Biochemist: The target is single-stranded DNA-binding protein from Pseudomonadota: MLHVNRATLLGRAGRDPDVRTLKGGGKTAAFPLATNQKWTDREGRPTEATEWHRVVVYGPAVDAVEKMLRKGDPVLVEGRIETRGFRDKDGTDRTITEIVVAGPQGTVSILSGRRAADAPQDSGNPGPADADPGTDAGARG

The starting design is a 64-residue helical minibinder: SYLARLWKVAEILYRRLGKSLEQTREILQEIFEDYVEANGIDPEEGKEEFAEFWERAREELENQ

Predicted complex (target, then binder):
Amino acid sequence: MLHVNRATLLGRAGRDPDVRTLKGGGKTAAFPLATNQKWTDREGRPTEATEWHRVVVYGPAVDAVEKMLRKGDPVLVEGRIETRGFRDKDGTDRTITEIVVAGPQGTVSILSGRRAADAPQDSGNPGPADADPGTDAGARG
Amino acid sequence: SYLARLWKVAEILYRRLGKSLEQTREILQEIFEDYVEANGIDPEEGKEEFAEFWERAREELENQ
């Protein structure tokens, strides 16, 4: 049986993406993604919490992220949860958890308010750009 | 296209994440209002466009 590692997040980009070229010639795009939760506490007070996620995109979807995604944009991400080690500026060993968007199961759907949002989504899936919203239950006229 | 991406979000919220139709509608409406504002679309036209989109999306989600 295959194991399942998948995170689905809908939130807003916290910054413009940081795009880098790897030494092997591939590109990555990274950005923070904020997801908010709101609730009423036991005293009736509105309460809000923000969870920050680090998203890293590989492959063809990088070009769309670079061109279309801006700070504040709504974005849906599907990727793998990966934790890696690194050494920070102070020489301290740390771990970081990332949502990695790569391969056929990865998705970045950018829902910016600007009309340039018609750019194709290339997260390793064929985009739904030619798909109807399902208004015709298989009928072809 | 923007509406195709919005539809994908609706499908994920409802079918995969188990949100109710009302919850799904509310989330999509908030996203769509950003689009209306950013593109200077007349608010009444925006309401009609979202209503048309949502009517079709809801029908599809309920029937398939």

Where does it sit?

Structural biologist: Its first two helices cover the target's strand residues L10, P74 and L76 and the loop at L111 and G113, with salt bridges to target R12 and E78. Every structure and outcome here is a computer prediction, not a measurement.

Biochemist: Binder R16 pairs with target E78 near R6, and binder I31 rests on L10, P74 and L111. Does R16→K with I31→Q make it stick better?

Structural biologist: No, predicted binding is far worse, with no reliable pose. A polar amide probably suits that hydrophobic patch poorly, though lysine may share the blame.

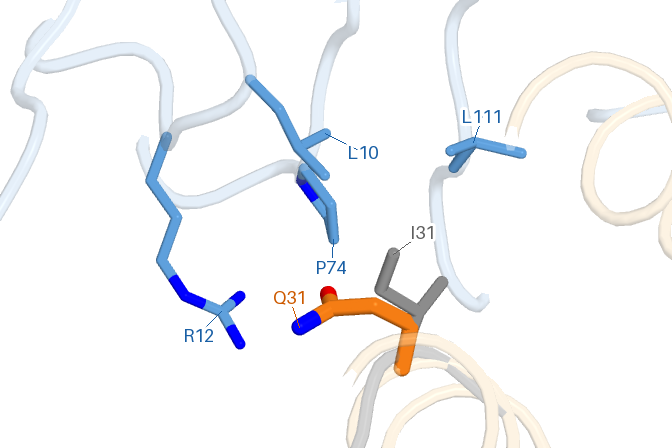
I31→Q overlaid on the earlier pose near target L10, P74 and L111, with the old side chain gray, the new orange and the target blue. Here and below, any dashes link polar atoms that lie close in one sampled model; the text follows the consensus of the predictions, so the two can differ.

Biochemist: Binder V9 touches target L76 and L111. Does V9→F, with R16→Q at the E78 bridge, push affinity up or down?

Structural biologist: Down, in the prediction, and again the pose is uncertain. The ring may be too bulky, and glutamine cannot form a salt bridge.

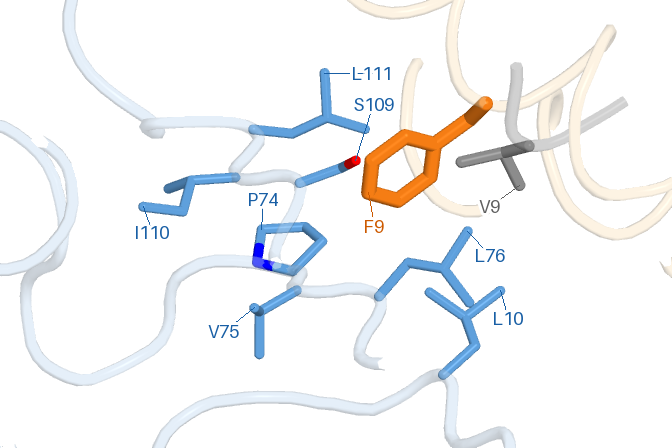
V9→F near target L10, L76 and L111.

Biochemist: Binder K8 has no steady partner. Would K8→Y hurt the grip?

Structural biologist: No, modelled binding holds steady. Tyrosine lies against target L76 and hydrogen-bonds to E78, but binder A38 leaves G113, perhaps cancelling the gain. We keep the starting design.

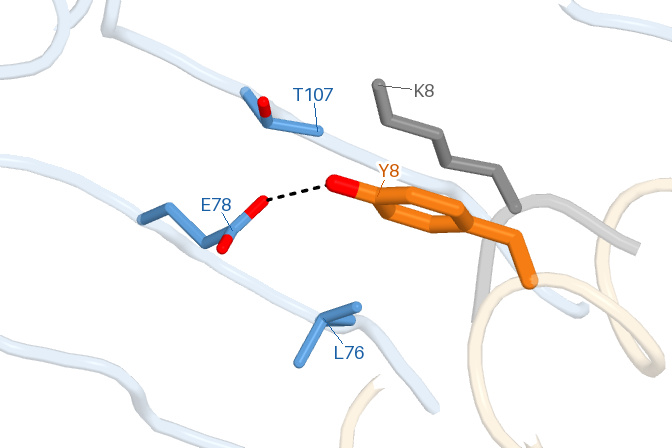
K8→Y near target L76, E78 and T107.

Biochemist: Binder I12 sits on target L76, while E49, in helix three, makes no lasting contact. Is I12→V with E49→M predicted to bind more strongly?

Structural biologist: Yes, and it becomes the incumbent, our best so far. Valine keeps L76, M49 stays clear of the target, and binder V9 gains L10. A smaller residue may let the helix settle, but neither swap is tested alone.

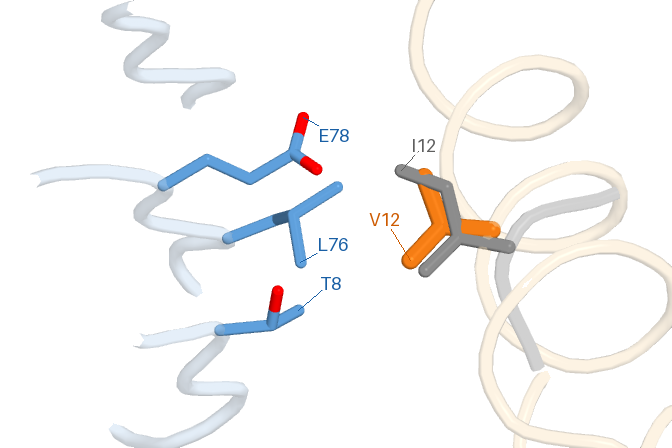
I12→V near target T8, L76 and E78.

Biochemist: Is binding better after V12→T, on target L76, and E55→A, away from the interface?

Structural biologist: Not better; computed binding is about unchanged. Threonine still meets L76, plausibly because it shares valine's branched shape, and A55 finds no partner.

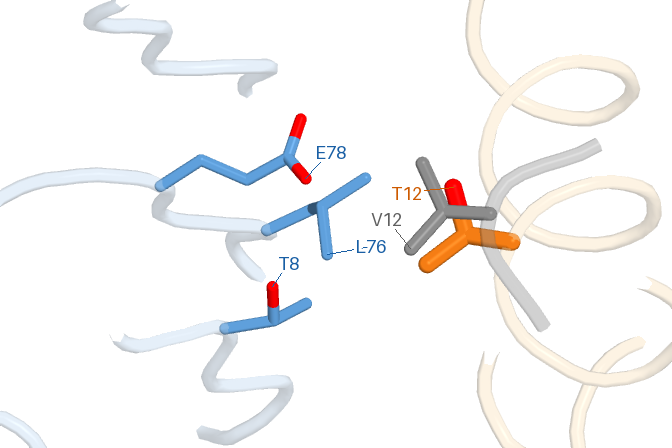
V12→T near target T8, L76 and E78.

Biochemist: Binder Y2 leans on target L111. Does Y2→F improve things?

Structural biologist: No, predicted binding stays roughly where it was. The ring keeps L111, so the hydroxyl seems dispensable. Binder E30 gains a bridge to target R12, while V9 loses L10.

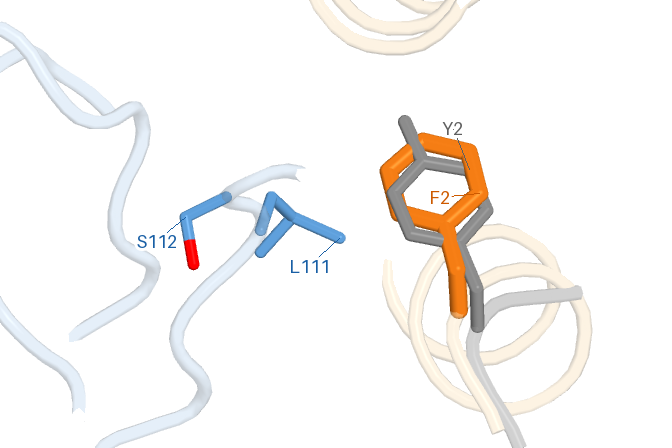
Y2→F near target L111 and S112.

Biochemist: Which way does affinity go with Y2→S and Y35→M, replacing the rings on target L111 and G113?

Structural biologist: Down, by the model. Serine only grazes G113, while methionine reaches L111 and G113. Binder R5 gains S109, but V9 loses L10 and L17 loses T8. Flat rings probably cover this loop better.

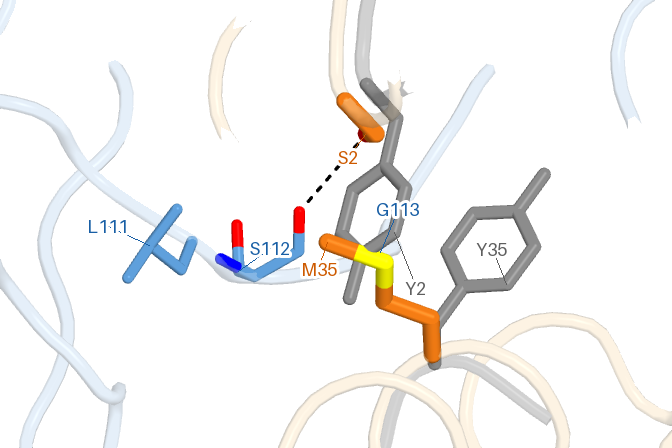
Y2→S and Y35→M near target L111, S112 and G113.

Biochemist: Binder D34 forms a salt bridge with target R12. Would D34→M weaken the hold?

Structural biologist: No, it is expected to hold steady. Methionine lies along R12 and P74, so nonpolar contact may substitute for the charge pair.

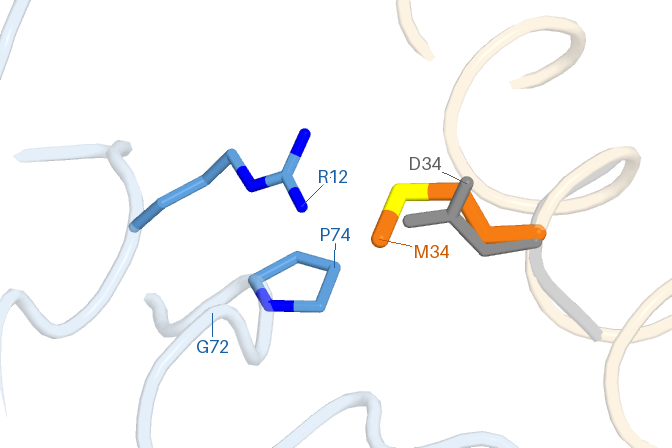
D34→M near target R12 and P74.

Biochemist: Binder L6 touches target L111, as does I31, along with L10 and P74. Is L6→V with I31→V predicted to bind more strongly?

Structural biologist: No, it appears comparable. V6 hardly reaches L111, V31 keeps only L111, and V9 loses L10. The contacts don't explain why this costs so little.

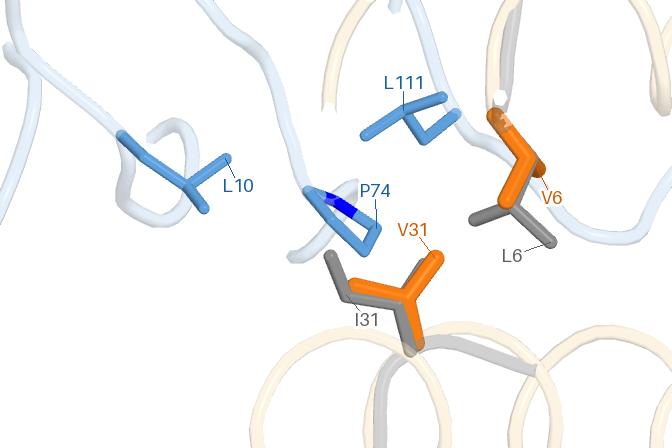
L6→V and I31→V near target L10, P74 and L111.

Biochemist: Binder N39 hydrogen-bonds to the backbone of target G113. Is binding better after N39→R?

Structural biologist: Better, the model says, and this is the new incumbent. Arginine keeps that bond and also presses against G113. Its length probably helps it cover the exposed backbone.

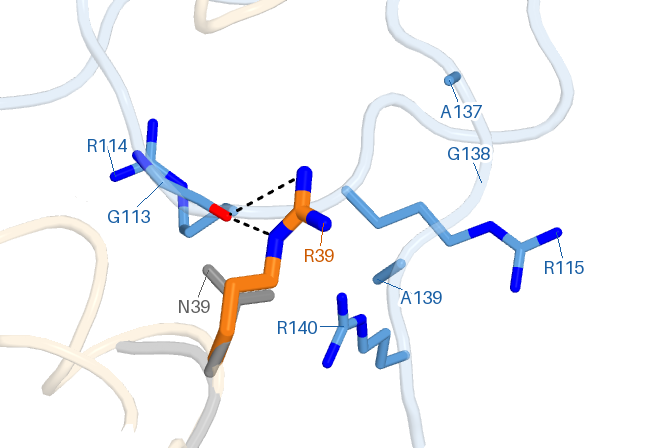
N39→R near target G113, R114 and R115.

Biochemist: Binder Y2 now touches target L111 and S112, and R5 hydrogen-bonds to the I110 backbone. Does Y2→F with R5→N make it stick better?

Structural biologist: Yes, predicted binding improves, and both swaps join the incumbent. F2 keeps L111; N5 keeps the backbone bond and nestles against S109 and L111. Y2→F alone was neutral earlier, so the compact asparagine is the likelier contributor.

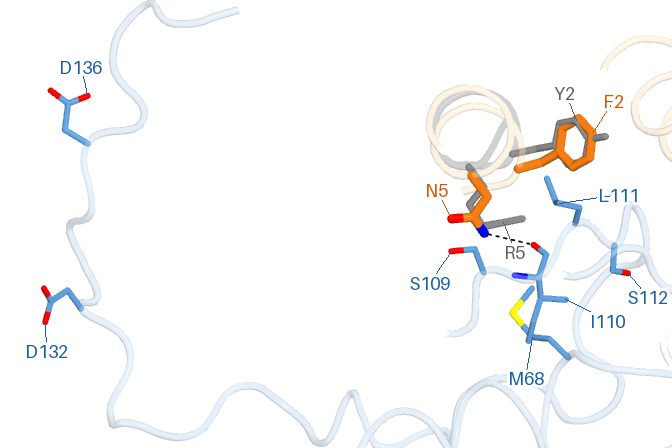
Y2→F and R5→N near target S109, I110, L111 and S112.

Biochemist: Binder R16 still bridges to target E78 near R6, and Q29 has no steady partner. Up or down with R16→Q and Q29→R?

Structural biologist: Neither, the prediction suggests. Q16 just brushes E78, and R29 stays free. Relief from R6's like charge may offset the lost bridge. That makes V9→F the likelier culprit in the earlier pairing.

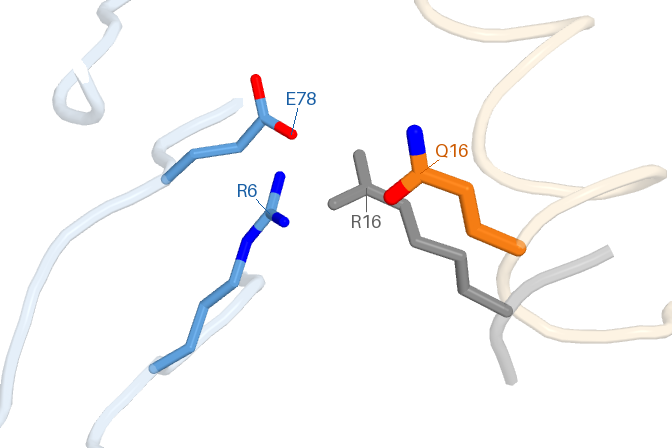
R16→Q near target R6 and E78.

Biochemist: Binder A38 and R39 both rest on target G113, with R39 bonding to its backbone near R115. Would A38→L with R39→F hurt?

Structural biologist: Yes, modelled binding is much weaker. Leucine skims the loop, while phenylalanine touches G113, A119 and P120 but cannot make that bond. Binder Y35 leaves G113 for D118 and P120. The added bulk may displace the loop.

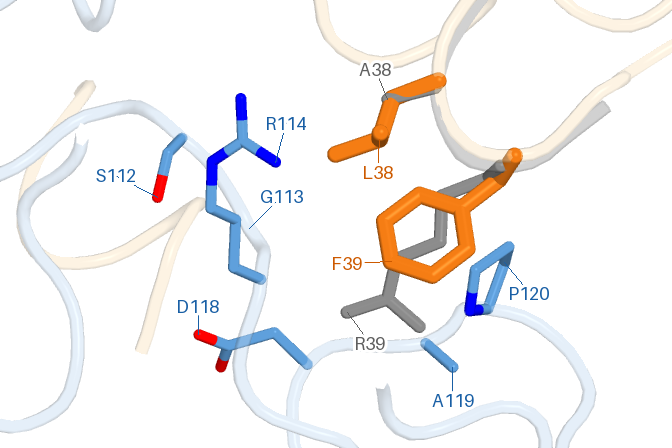
A38→L and R39→F near target G113, A119 and P120.

Biochemist: Binder F2 sits on target L111, and E30 now pairs with R12. Is F2→M with E30→L predicted to bind more strongly?

Structural biologist: No, far more weakly. Methionine keeps L111, but L30 has no partner, binder L6 loses L111 and V9 loses L10. The missing ring, the missing charge or both could be responsible.

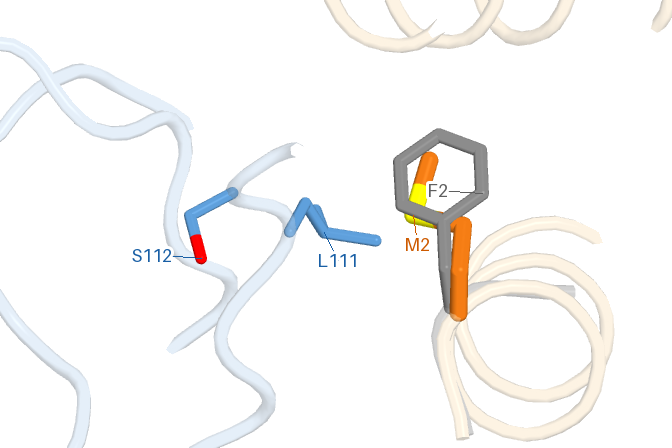
F2→M near target L111 and S112.

Biochemist: Is binding better after I31→L, on target L10, P74 and L111, with R39→N at G113?

Structural biologist: No, it is computed to be far worse. Leucine retains only P74, and asparagine bonds to G113 and R115 but no longer lies against G113. Undoing the helpful arginine probably costs something, and leucine's different branching may add to that.

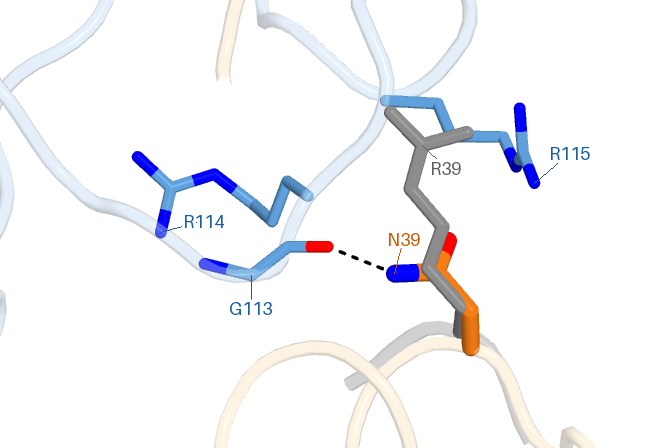
R39→N near target G113, R114 and R115.

Biochemist: Binder Y35 covers target G113. Does Y35→F tighten binding?

Structural biologist: No, predicted binding stays about level. Phenylalanine covers G113 too, suggesting the hydroxyl adds little.

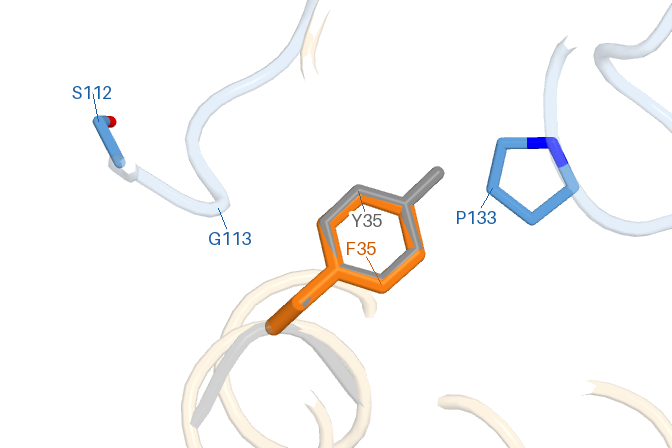
Y35→F near target S112 and G113.

Biochemist: Which design comes out best?

Structural biologist: The incumbent, carrying Y2→F, R5→N, I12→V, N39→R and E49→M. It is predicted to bind far better than the start, with a confidently modelled interface: SFLANLWKVAEVLYRRLGKSLEQTREILQEIFEDYVEARGIDPEEGKEMFAEFWERAREELENQ

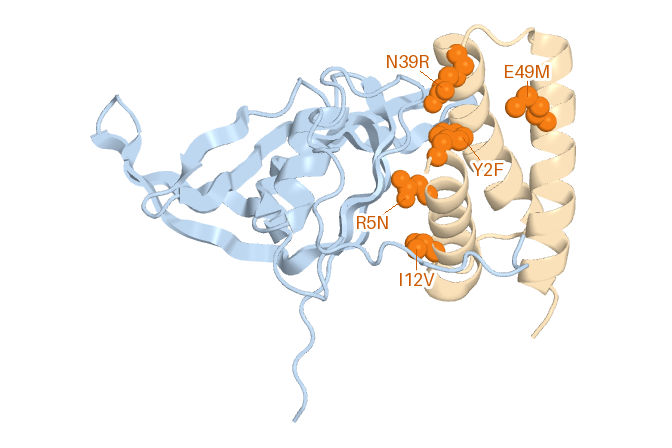
The final complex, with the target pale blue, the binder pale orange and the changed side chains as orange spheres.

Biochemist: So what does this target want?

Structural biologist: The predictions favor modest hydrophobic side chains over target L10, P74, L76 and L111: binder L6, V9, V12, L13 and I31, with threonine tolerated at 12 and valine at 6 and 31. Along target S109 to G113, they favor rings at binder 2 and 35, a small residue at 38, and backbone hydrogen bonds from N5 and R39. The salt bridges from binder R16 and D34 look replaceable, while E30's bridge to target R12 is safer kept.

They disfavor bulk at 9 or 38, glutamine or leucine at 31, and giving up the rings or R39, although those warnings come mostly from paired swaps, where blame is uncertain.